The target is a BrnT family toxin from Betaproteobacteria.

Target sequence: MHFTCDPNKSRANYFKHGIVLEFAQFLDWTKEVVWQDVRYNYNEVRMSGLVPLEGKLYAVVYVLRAESTRIISLRTANKREVKRYEKNQ

Starting minibinder sequence: GYTVEEELTFEDLKDDPDALGVALDKIEENYRPDSARVTIKDGVPAYEPFKEELKEMKADGDILSFTLDADEENDELVVDVKYPPKSQ

Folding the sequences together gives this model.
Amino acid sequence: MHFTCDPNKSRANYFKHGIVLEFAQFLDWTKEVVWQDVRYNYNEVRMSGLVPLEGKLYAVVYVLRAESTRIISLRTANKREVKRYEKNQ
Amino acid sequence: GYTVEEELTFEDLKDDPDALGVALDKIEENYRPDSARVTIKDGVPAYEPFKEELKEMKADGDILSFTLDADEENDELVVDVKYPPKSQ
């Protein structure tokens, strides 16, 4: 899968969460729990996901494009999200 | 006891699926207040999603209670929460 991101959003994400958006390519997407984000009118199809790597869980927001996956936001998962991940296994 | 007040914008929160919860967690961790009031500018579109987020936080015991009010005159959401006692 080909990942992209806006460099400005990657810098903002690093400032906010300590993680660059490019880190998403290293997550174990074979173990994802994902759903479409329909909370707001985004003018695009946004997905939310909980995706693990090496014993940690990450929360990711992304947009599906024809030839790529554009990463919008990335952080470590919180306790509520860990519970959601566990319920969907 | 004391209350922490913060001001956020919807634009800063909309890209993160649990952004209000994260903000409330940070307030508790950083300041250890009895309660918080968060004013969310341009936040009226988030009323229902944030209400559901707050209900889940209460059910999980992350907060004791909440109110969520739309201030249409100022185009803001006002969130008030009470935190559990700090004992572990």

Every structure and every effect on binding described here comes from computation, not experiment.

## G21L/P49A

In the starting binder, G21 in helix 2 grazes target R80, and P49 in helix 3 rests against target R39 and Y40. Once G21L/P49A is in the sequence, predicted affinity is lower. The mutant has no reliable modelled pose, and the two replacements cannot be judged separately. The starting design remains the parent, the best design so far.

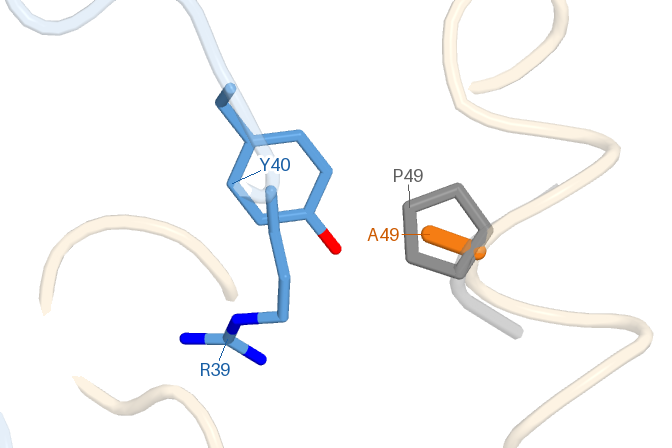
P49A laid onto the parent's pose near target R39 and Y40, with the old side chain gray, the new one orange and target residues blue. These views use one predicted model apiece and draw its polar contacts as dashes; the description keeps to bonds found in a majority of the models.

## D18N

Binder loop residue D18 hydrogen-bonds to target N78 and forms a salt bridge with R80, but lies near the like-charged E81. The binder is changed by D18N, and the prediction is enhanced binding. N18 packs against target E81 and hydrogen-bonds to it. Relief of repulsion may contribute, though neighbouring contacts also shift. This mutant becomes the parent.

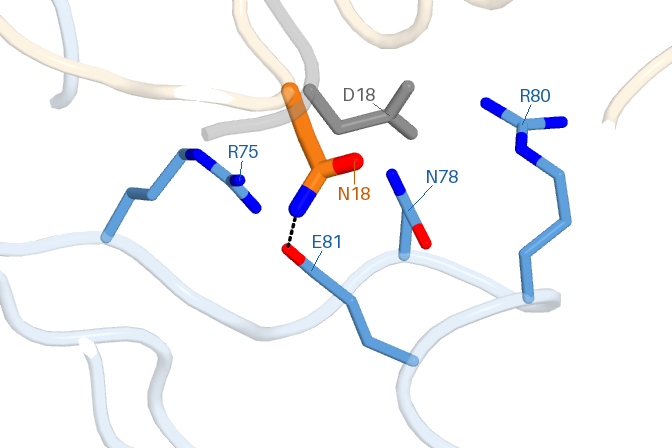
D18N with target R75, N78, R80 and E81.

## E28R/A46L

Binder E28 in helix 2 has no steady target contact, while A46 in helix 3 lies against target Y40. In a word, the prediction for E28R/A46L is worse. R28 finds no partner, L46 packs on target R39 instead, and binder P49 loses Y40. Leucine may crowd this patch, or added positive charge may suit the basic target surface poorly. Neither replacement is kept.

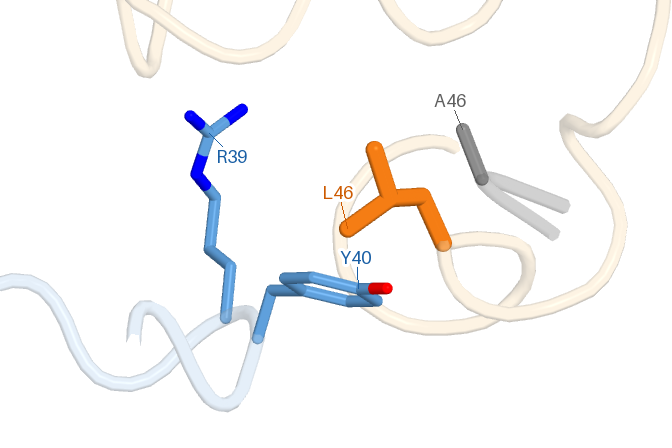
A46L with target R39 and Y40.

## K14I

Binder K14 in helix 1, which makes a backbone hydrogen bond to target R39, becomes isoleucine. The computed outcome is essentially no change in binding. I14 keeps the bond and adds packing on target Y40. A backbone bond needs no particular side chain, which probably explains the tolerance. The parent keeps K14.

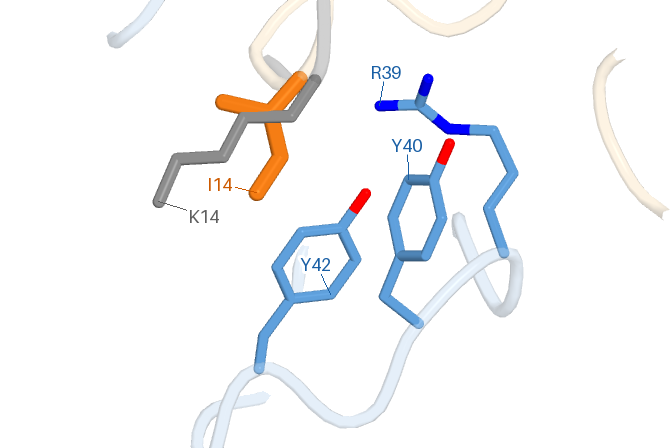
K14I with target R39, Y40 and Y42.

## K58L/D60E

In binder helix 3, K58 makes no lasting target contact and D60 packs on target R80. With K58L/D60E in place, affinity is expected to be higher. L58 stays out of contact, while E60 retains R80 and forms a salt bridge with target K83. Longer reach at 60 or the loss of a positive charge at 58 could help, but neither is isolated. Both are carried forward.

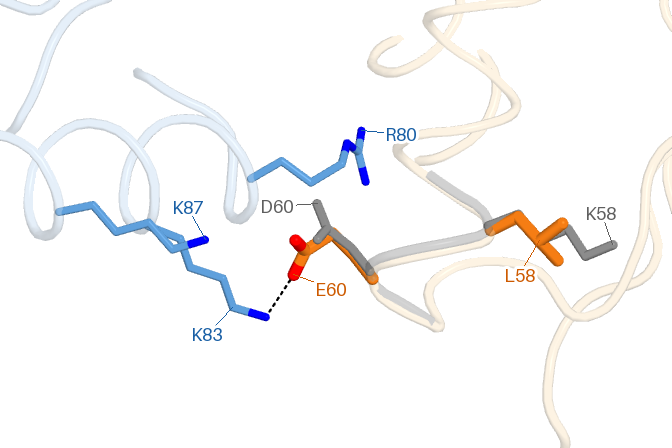
D60E and K58L with target R80, K83 and K87.

## E60R

Binder E60, which lies against target R80 and pairs with K83, is replaced by arginine. What follows is a severe impairment of predicted binding. No dependable pose emerges, plausibly because arginine brings positive charge up against those basic residues. E60 stays.

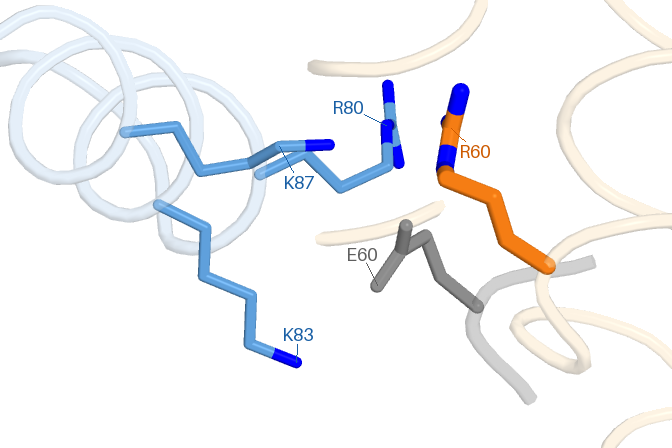
E60R with target R80, K83 and K87.

## K14I with L58 and E60

In this parent, binder K14 still bonds to target R39 through the backbone. The computed verdict on K14I is neutral. Isoleucine again preserves the bond and touches target Y40, so that extra packing seems to add little. It is not adopted.

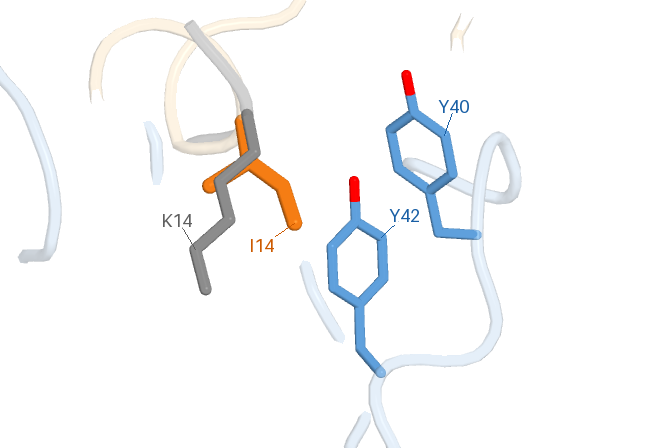
K14I with target Y40 and Y42.

## F10Y

Binder F10 in helix 1 packs on target Y40, and F10Y adds a hydroxyl to its ring. The outcome is a decline in modelled binding. Y10 still meets Y40, while the backbone bond to target R39 passes from binder K14 to P17. The hydroxyl gains no target partner and may disturb the local fit. The parent keeps F10.

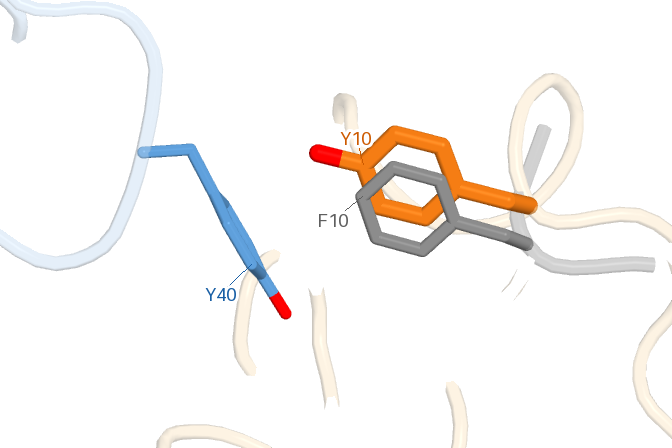
F10Y with target Y40.

## P49A

Binder P49 sits against target R39 and Y40. Once P49A alone is in the sequence, predicted affinity falls. A49 touches the same residues, and binder K14 and P17 even gain backbone bonds, so the contacts do not explain the loss. Proline's ring may fill the site or shape helix 3 better. P49 is retained.

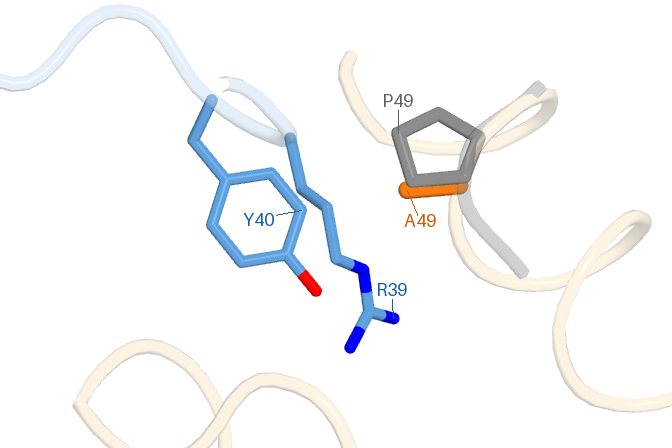
P49A with target R39 and Y40.

## E60Q

Binder E60 packs on target R80 and is salt-bridged to K83. E60Q removes its charge, with no net effect on predicted binding. Q60 keeps the packing and loses the bridge. The bridge therefore appears dispensable, and the penalty for arginine probably reflects repulsion or bulk. The parent is unchanged.

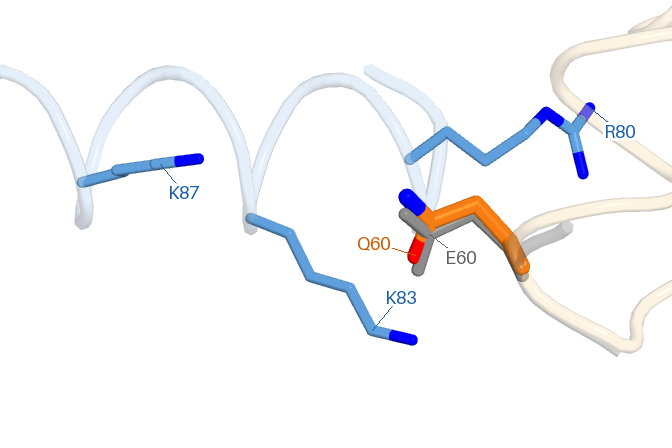
E60Q with target R80, K83 and K87.

## N18D

Binder N18 packs on target E81 and hydrogen-bonds to it. Summed up in a word, the prediction for the reversion N18D is neutral. D18 recovers its bonds to target N78 and R80, along with the unfavorable approach to E81, and binder D16 switches its salt bridge from target R75 to K16. These trades may cancel, so asparagine's earlier advantage seems to depend on the rest of the binder. N18 stays.

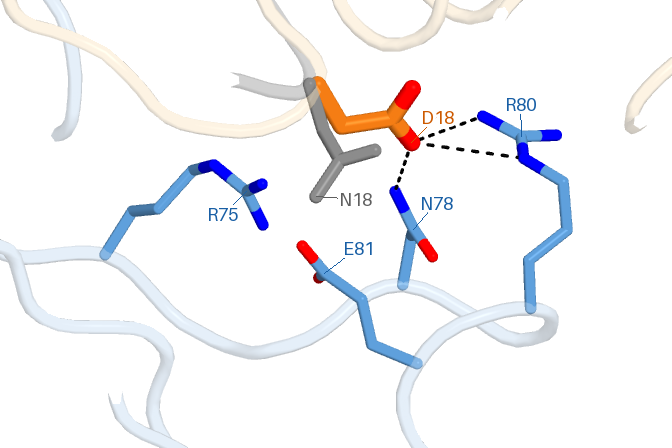
N18D with target R75, N78, R80 and E81.

## E56K

Binder E56 in helix 3, which only brushes target R80, is changed to lysine. The result is a steep decline in computed binding. K56 holds no steady target contact. Losing so light a touch hardly explains the drop, and charge reversal near the target's basic helix is the likelier cause. The mutant is dropped.

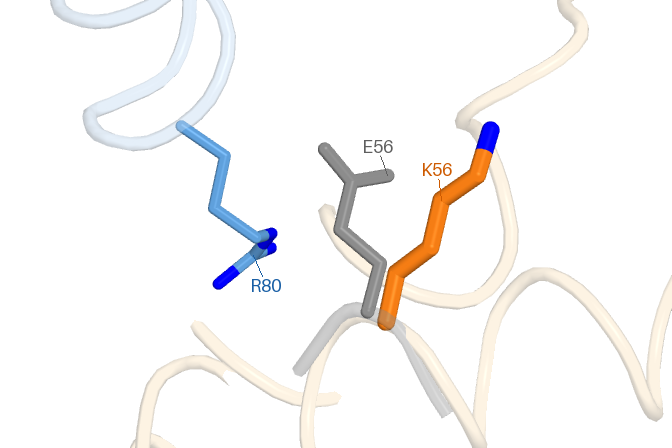
E56K with target R80.

## F50V

Binder F50 in helix 3 has no consistent contact with the target. Once F50V is in the sequence, predicted affinity is far higher. V50 itself only skims target Y40, but binder L13 and K14 now pack on that ring. The K14 backbone bond moves from target R39 to R46, and binder D12 loses its backbone bond to target K16. The smaller side chain may let helix 1 settle around Y40. This is the new parent.

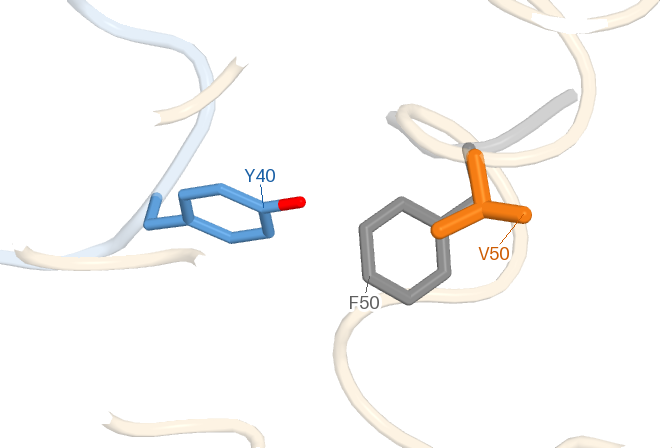
F50V with target Y40.

## K14I with V50

Binder K14 now packs on target Y40 and Y42 and makes a backbone bond to R46. The binder is changed by K14I, and modelled binding is about the same. I14 reproduces these contacts, although binder P17 loses target D37. Lysine's aliphatic stem and isoleucine apparently serve equally well against the rings. K14 remains.

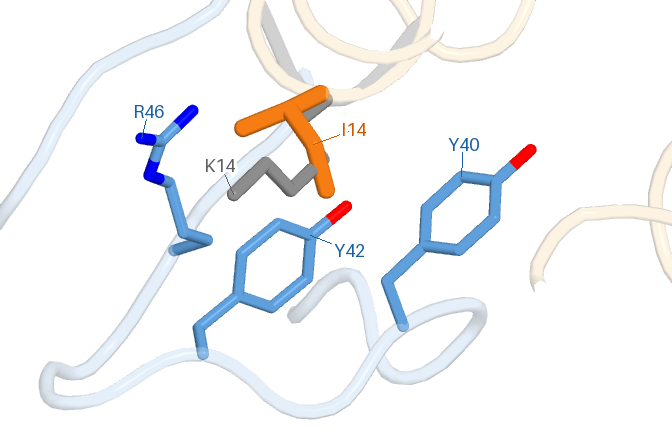
K14I with target Y40, Y42 and R46.

## K14D/D62Y

Binder K14 contacts target Y40, Y42 and R46, while loop residue D62 packs on target K79 and forms salt bridges with K79 and R80. In a word, K14D/D62Y is predicted to be worse. D14 bonds to target R39, Y42 and R46, including a salt bridge with R46, but neither it nor binder L13 packs on Y40. Y62 merely rests on target R80. Lost aromatic packing, lost salt bridges or both could be responsible. Neither replacement is kept.

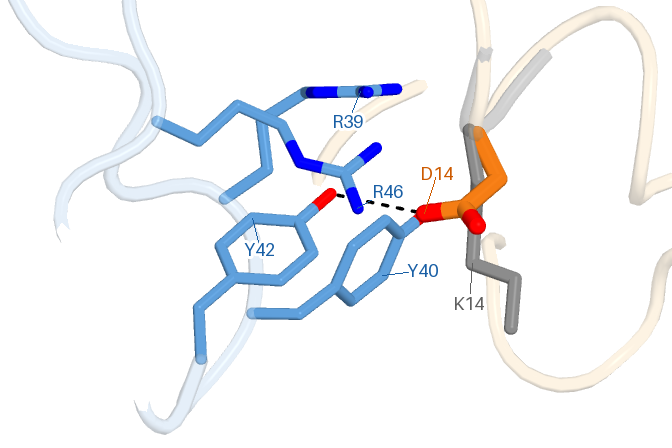
K14D with target R39, Y40, Y42 and R46.

## L24I

Binder L24 in helix 2, which has no stable target contact, becomes isoleucine. The expected outcome for binding is no real change. I24 is likewise out of contact, and a conservative swap there probably leaves the interface alone. The parent keeps L24.

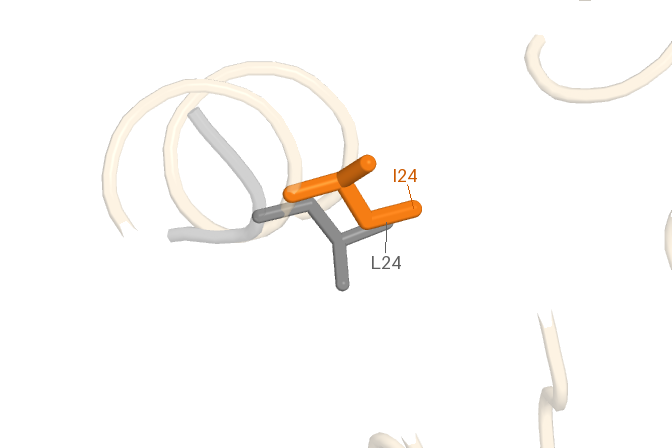
L24I, with no target residue near enough to be drawn.

## What the target wants

The best design carries D18N/F50V/K58L/D60E. Its interface is modelled with confidence, and its predicted binding is far better than that of the start.

Final sequence: GYTVEEELTFEDLKDDPNALGVALDKIEENYRPDSARVTIKDGVPAYEPVKEELKEMLAEGDILSFTLDADEENDELVVDVKYPPKSQ

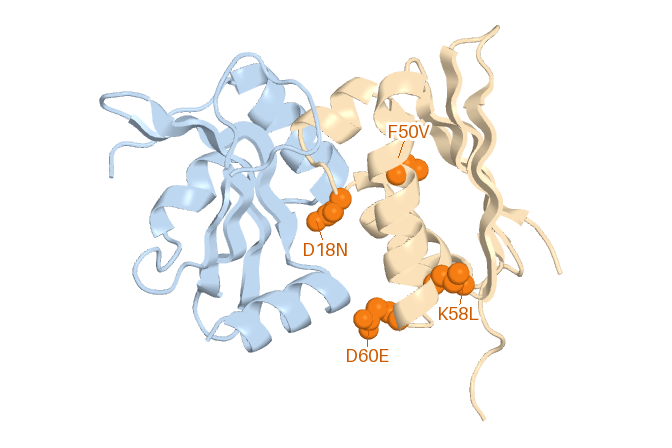
The final complex, with the target pale blue, the binder pale orange and side chains that differ from the start as orange spheres.

The predictions favor close, largely nonpolar packing around the target's R39/Y40 loop, supplied by binder F10, L13, K14, P17, A46 and P49. They prefer phenylalanine to tyrosine at 10, proline to alanine at 49 and, strongly, valine to phenylalanine at 50. Position 14 accepts lysine or isoleucine, both able to pack on the target's tyrosines.

Elsewhere the models favor acidic or neutral side chains facing the target's basic residues. Binder D12, D15, D16 and D25 pair with target K16, K9, R75 and R80 respectively, though none is varied here. Binder E56, M57, E60 and D62 cover the target helix bearing K79, R80 and K83. Glutamine also serves at 60, and asparagine at 18 is at least as good as aspartate.

The clearest thing to avoid, by these predictions, is positive charge at binder positions 56 and 60. G21L, E28R, A46L, K14D and D62Y are less certain liabilities, since each appears only in a double mutant.